Mutating a minibinder against a cyanobacterial DUF4332 protein

The target was a DUF4332 domain-containing protein from Cyanobacteriota, possibly a single domain of it. Its site combined an N-terminal loop, a neighbouring helical surface and a loop later in the chain.

Target sequence: MLVLPSHFSAEQSQLNQAGLNDWPSLAAQSDLALRRLARCGASEQRLIKLRGQARLISELGLEPEQAALLLYAGIASAAGLAEASPQQLLRQLGRLQRSLTGSAVATPDSTQVRAWIAAARRATGRPPN

Starting binder, 77 residues: MKFLFIDKMTEEEFEKFYKKNPKYFPKGFKEVLKEFKKLKKEKKENKDEFTEEDQKKYDRVGIRLYIFQKELEKKMQ

Every structure and outcome described here was computed rather than measured.

In the starting model, the binder's N-terminal loop lay against target V3 and S6, and its second helix touched S6 and H7. Its third helix supplied most contacts, reaching target residues such as E65, Y72, L100 and V105. Each step mutated the best design so far, the incumbent, and was judged against it.

Step 1 combined F5Y, R64E and L65A. Their predicted effect, relative to the incumbent, was to reduce binding. Binder F5 had rested on target V3 and binder R64 on target L100, while binder L65 had no consistent partner. The variant could not be placed reliably, leaving the cause unknown, and was discarded.

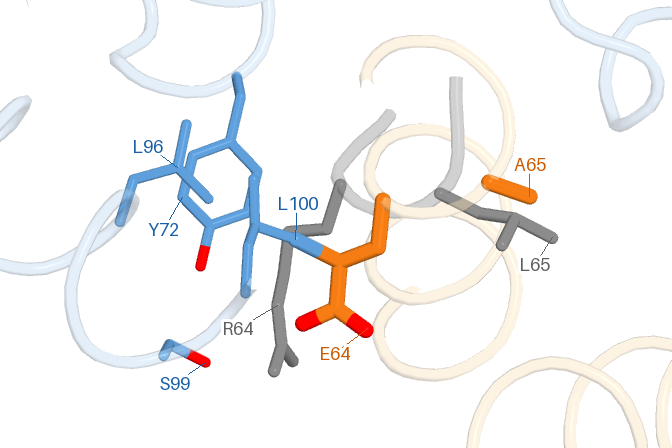
R64E and L65A near target Y72, L96, S99 and L100, with old side chains gray, new ones orange and target residues blue. These views use one predicted model apiece and draw its polar contacts as dashes; the text goes by what most predictions agree on, which may be fewer bonds.

Step 2 was the D59S, F68L and E71R variant. Predicted verdict: a greatly impaired binder. In the third helix, D59 had formed a salt bridge with target R46, F68 had covered target A104 and V105, and E71 had sat near the like-charged target E65. Any relief of that repulsion was apparently outweighed, but no dependable pose showed how. The incumbent stayed.

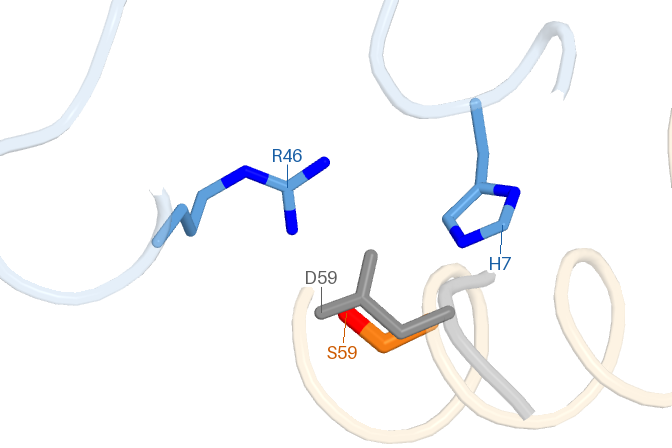
D59S beside target H7 and R46, with the variant laid onto the earlier design's pose.

Step 3 evaluated D59N with K74H; the computed verdict was strongly detrimental. Binder D59 and K74 had formed salt bridges with target R46 and E65, respectively. Neutral asparagine and mostly uncharged histidine would weaken such pairings, although the uncertain pose left neither mutation individually implicated. Both were dropped.

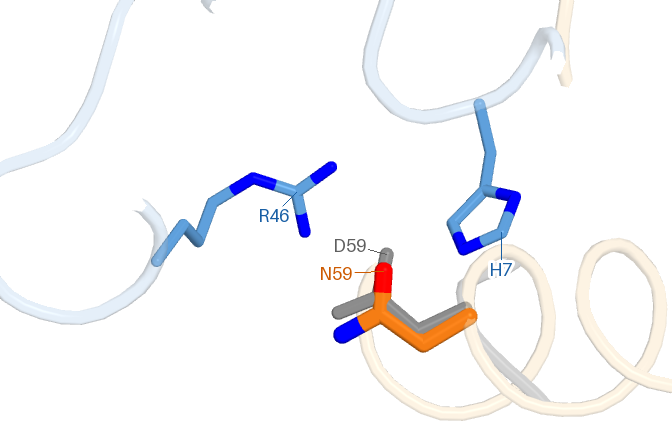
D59N beside target H7 and R46, superimposed on the earlier design's pose.

In step 4, F3N and F5Q probably improved binding, and by a large predicted margin. Both phenylalanines, in the binder's N-terminal loop, had leaned on target V3. The amides kept that contact, and N3 added a hydrogen bond to the backbone of target M1. Polar side chains plausibly suited a chain end with available backbone groups better than bulky rings did. This variant became the incumbent.

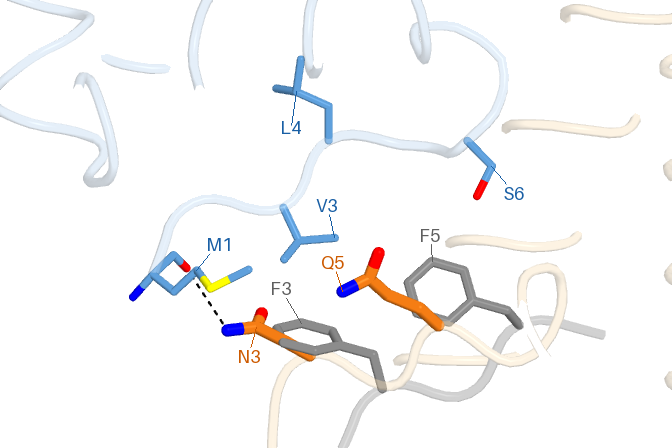
F3N and F5Q with target M1, V3, L4 and S6.

With F36H, R64Y and K74N in place at step 5, predicted binding fell sharply. In the second helix, F36 had contacted target S6 and H7, whereas histidine only grazed S6. Binder Y64 stayed on target L100 without arginine's hydrogen bond to its backbone, and N74 lost the salt bridge to target E65. Hydrogen bonds from binder N3 and R60 also vanished, suggesting widespread loosening. The set was rejected.

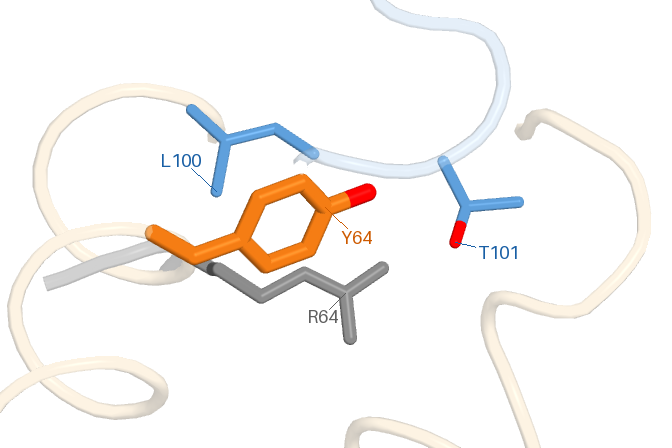
R64Y with target L100 and T101.

Bearing N3P, Q5M and Y66H, the step 6 binder was predicted to bind much less strongly. Binder M5 still met target V3, but proline, which cannot donate a hydrogen bond, lost both M1 and V3. In the third helix, Y66 had hydrogen-bonded to the target's V3 backbone while nestling among L4, P5, P64, E65 and A68. The smaller histidine reached only P5 and E65, apparently underfilling that hollow. The incumbent held.

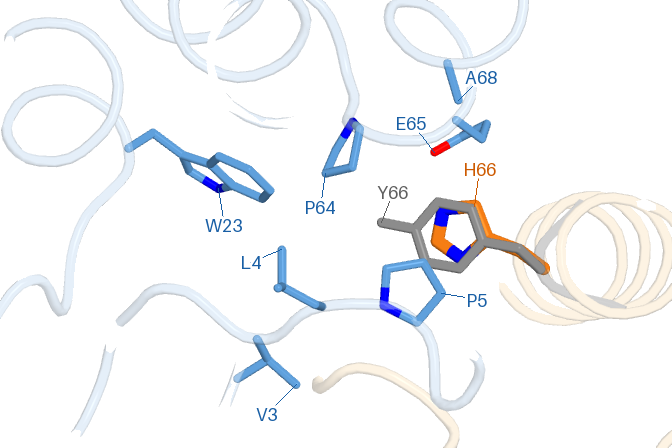
Y66H among target V3, L4, P5, W23, P64, E65 and A68.

Step 7 brought P26V, Y66L and I67V. What they did to modelled binding was reduce it greatly. Binder P26, in a loop, had only brushed target A104, while I67 had lain against target T101 and V105. Leucine lacked tyrosine's ring and hydroxyl, and valine shortened position 67. Lost packing seemed likely, but there was no trustworthy pose to check. None was kept.

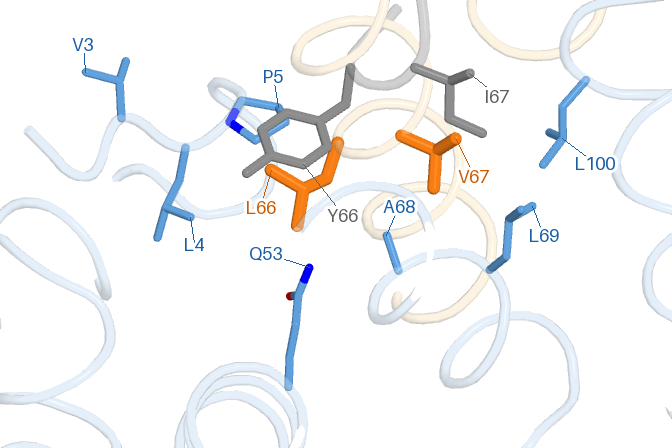
Y66L and I67V with target residues including V3, P5, A68, L69 and L100.

Step 8 was the Y58F, G62L and R64A variant, all in the third helix. Computed verdict: an impaired binder. F58 lost tyrosine's contact with target H7, while L62 pressed against target S6 and H7, where glycine had hardly reached. A64 still touched target L100 but lost the hydrogen bond. Binder N3, Q5 and F36 also shed contacts, so despite gains elsewhere, leucine may have crowded the target's N-terminal loop. The variant was set aside.

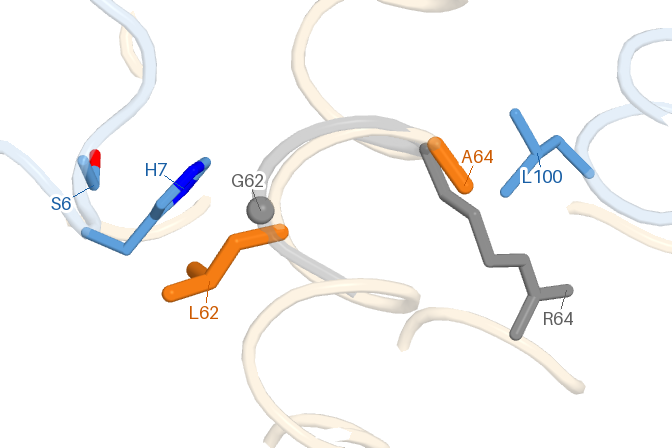
G62L and R64A with target S6, H7 and L100.

Step 9 evaluated Y58F, E71A and K75R; the predicted verdict was beneficial. Binder F58 kept target H7 this time, and A71 kept target V105. Where K75 had lacked a steady partner, arginine hydrogen-bonded to the backbone of target A104, although binder R60 lost a bond to target S99. Arginine's long reach may have helped, as may removing an acid from the vicinity of target E65. All three entered the incumbent.

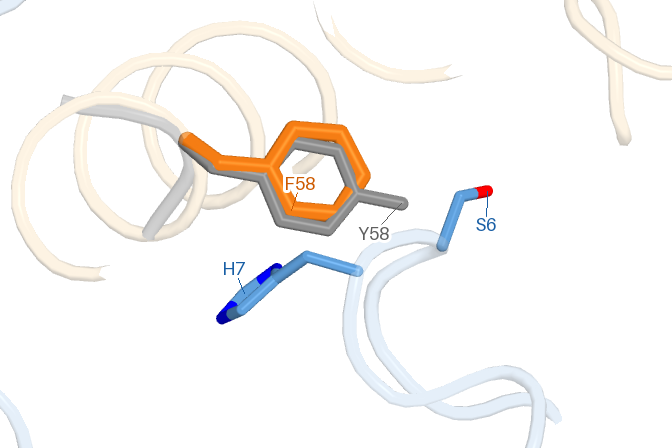
Y58F with target S6 and H7.

In step 10, I63T and R64Y probably impaired binding, according to the prediction. Binder I63 had spanned target H7 and Y72, and threonine retained only Y72. Binder Y64 lay on target L100 and T101 but gave up the hydrogen bond to the L100 backbone. Binder I67 and F68 both lost T101, suggesting that the new ring displaced its neighbours. The incumbent was retained.

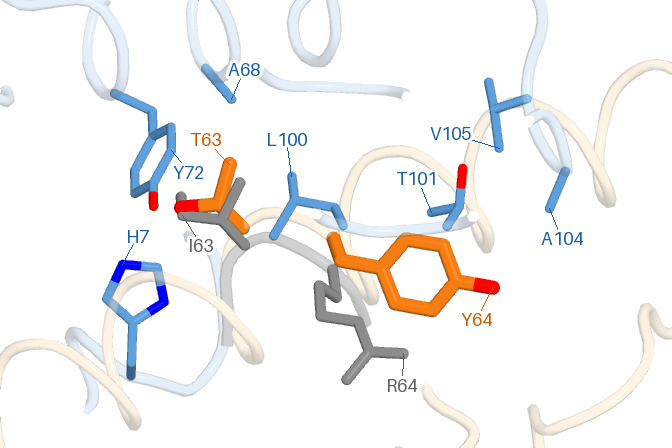
I63T and R64Y with target residues including H7, Y72, L100 and T101.

With Y66M, F68Y and K70L in place at step 11, computed binding fell steeply. Of Y66's many partners, methionine held only target P5. Binder Y68 kept target T101 but lost A104 and V105, while L70 added target P64 to lysine's contact with E65. The binder shifted, and its N3 left target M1 and V3. This fitted an anchoring role for Y66 without isolating it, and the mutations were dropped.

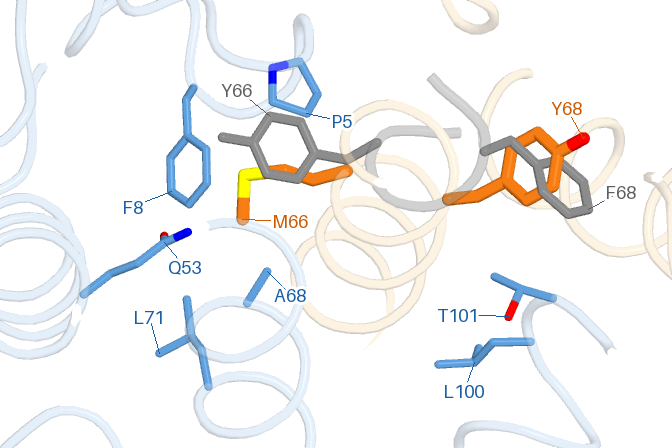
Y66M and F68Y with target residues including P5, A68, L71 and T101.

Bearing G62T, F68N and K70H, the step 12 binder was expected to bind far less strongly. Threonine added bulk near target P5 and H7, asparagine removed the ring that had covered target T101, A104 and V105, and histidine replaced a positive charge beside target E65. Any of these could have mattered, but the model settled on no reliable arrangement. Nothing was carried forward.

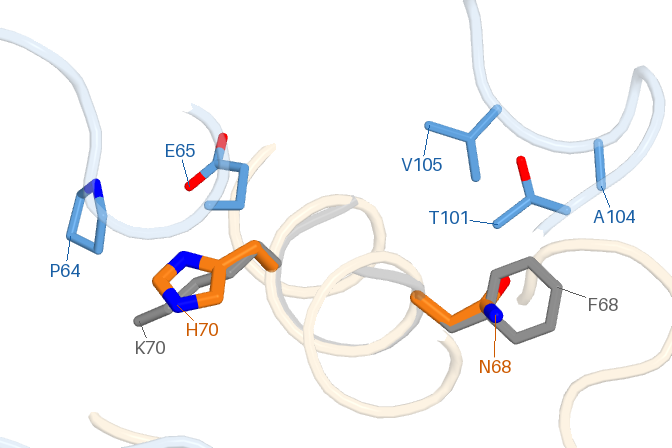
F68N and K70H overlaid on the earlier design's pose, with target P64, E65, T101, A104 and V105.

Step 13 combined D7Q, F58L and Y66L. Their effect on predicted binding was a large reduction. Binder D7, in the N-terminal loop, had hydrogen-bonded to target S6, and F58 had rested on target H7. The new contacts were too uncertain to read. Every variant lacking Y66 had fared much worse, though always with other mutations present. The incumbent stood.

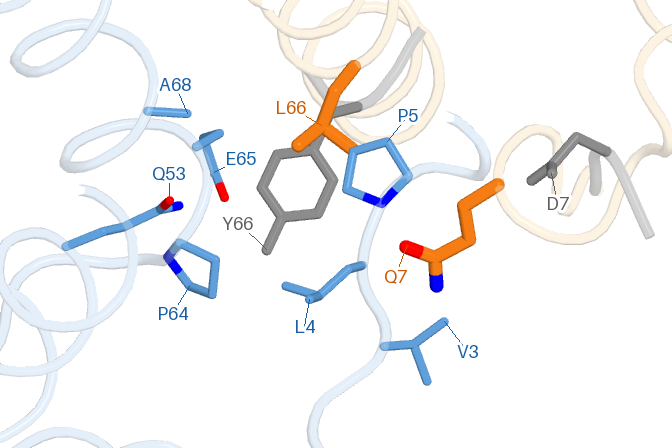
Y66L and D7Q with target residues including V3, P5, P64, E65 and A68.

Step 14 was the D59K, I63V and R64T variant. Predicted verdict: an improved binder. K59 gave up the salt bridge to target R46, kept H7 and gained Y72, perhaps by laying its long aliphatic stem along the ring. Binder V63 kept target Y72 but not H7, T64 kept target L100 without the hydrogen bond, and Y66 added packing against target V3. Neither lost polar interaction was therefore essential, and their absence alone was a poor explanation for earlier setbacks. This became the incumbent.

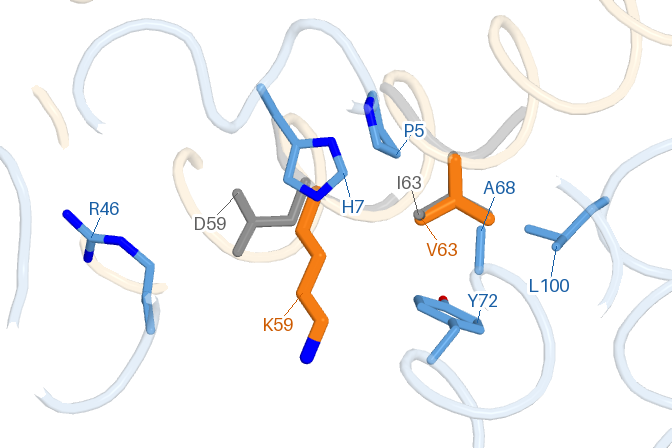
I63V and D59K with target residues including H7, R46, A68 and Y72.

Step 15 evaluated N3F, L33V and R60D; the computed verdict was strongly detrimental. Binder F3 touched target V3 but lost the bond to M1, and binder Q5 slipped off V3. Position 33, in the second helix, had no steady contact either way. Binder D60 stayed on target Y72 and L100, but exchanged arginine's hydrogen bond to the S99 backbone for one to Y72. Losing the backbone bonds may have been costly. The variant was discarded.

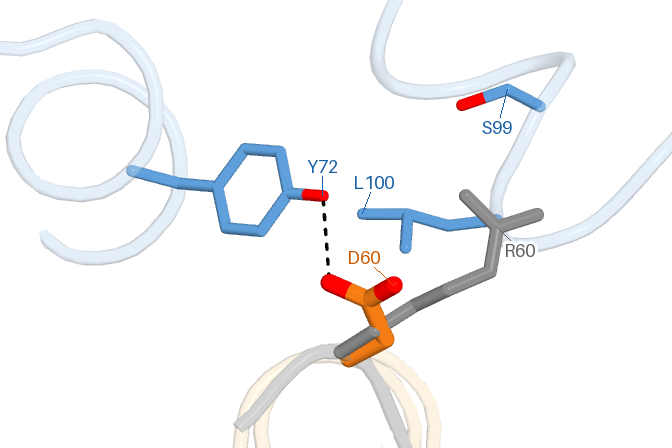
R60D with target Y72, S99 and L100.

In step 16, N3W, R60S and G62T probably impaired binding, with a large predicted loss. The side chains that had bonded to the backbones of target M1 and S99 were again replaced, and a branched residue took glycine's place near target P5 and H7. With no credible pose, these possible causes could not be examined. The incumbent remained.

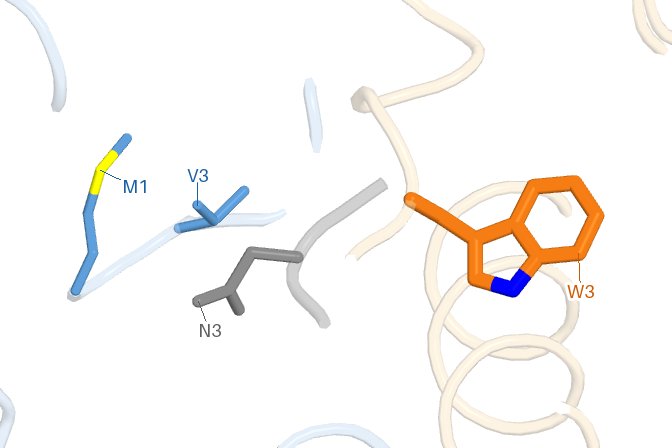
N3W beside target M1 and V3, with the variant placed on the earlier design's pose.

With P26I, K27L and K70Q in place at step 17, predicted binding fell sharply. In the binder's loop, position 26 switched from target V105 to A104, and position 27 lost its faint touch on A104. Binder Q70 contacted target P64 and E65 but lacked lysine's charge. The bond from binder N3 to target M1 and the contact of binder A71 with target V105 also disappeared. A looser loop or weaker charge attraction might have been responsible. The mutations were rejected.

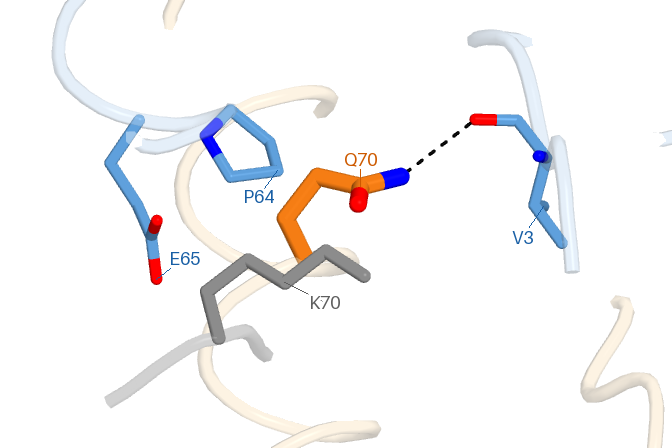
K70Q with target V3, P64 and E65.

The best design was the incumbent from step 14, carrying F3N, F5Q, Y58F, D59K, I63V, R64T, E71A and K75R. It was predicted to bind far better than the start, with a confidently modelled interface.

Final sequence: MKNLQIDKMTEEEFEKFYKKNPKYFPKGFKEVLKEFKKLKKEKKENKDEFTEEDQKKFKRVGVTLYIFQKALEKRMQ

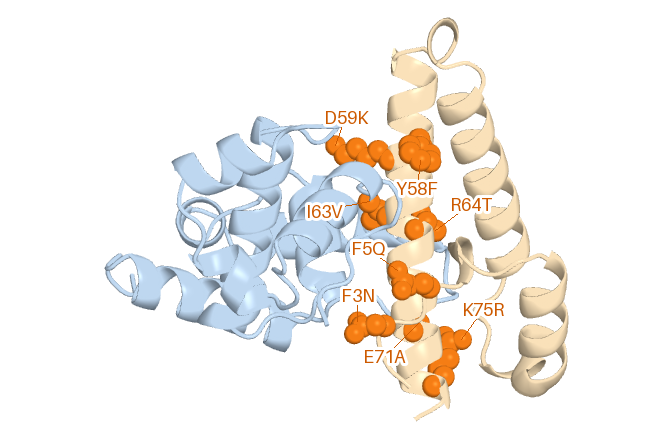
The whole final complex, with the target pale blue, the binder pale orange and side chains that differ from the start as orange spheres.

The predictions favored a helix with tyrosine at binder position 66, filling the space among target L4, P5, P64, E65 and A68 and bonding to the V3 backbone. Nonpolar binder residues I67, F68, A71 and P26 covered the patch around target T101 and V105. Binder F36 and F58 set aromatic rings against target H7, while K59, R60, V63 and a compact T64 lined target Y72 and L100.

Around that packing, the predictions favored side chains able to hydrogen-bond to the target's backbone: binder N3 to M1, R60 to S99 and R75 to A104. Polar binder residues Q5 and D7 met target V3 and S6, and lysines at 70 and 74 faced the target's acidic E63 and E65 patch.

The changes to avoid, on this evidence, were replacing binder Y66 or F68, enlarging G62, putting an aromatic ring at 3 or 64, and removing the positive side chains at 60, 70 or 74. Because mutations always came in groups, each of these preferences remained an inference from combined predictions.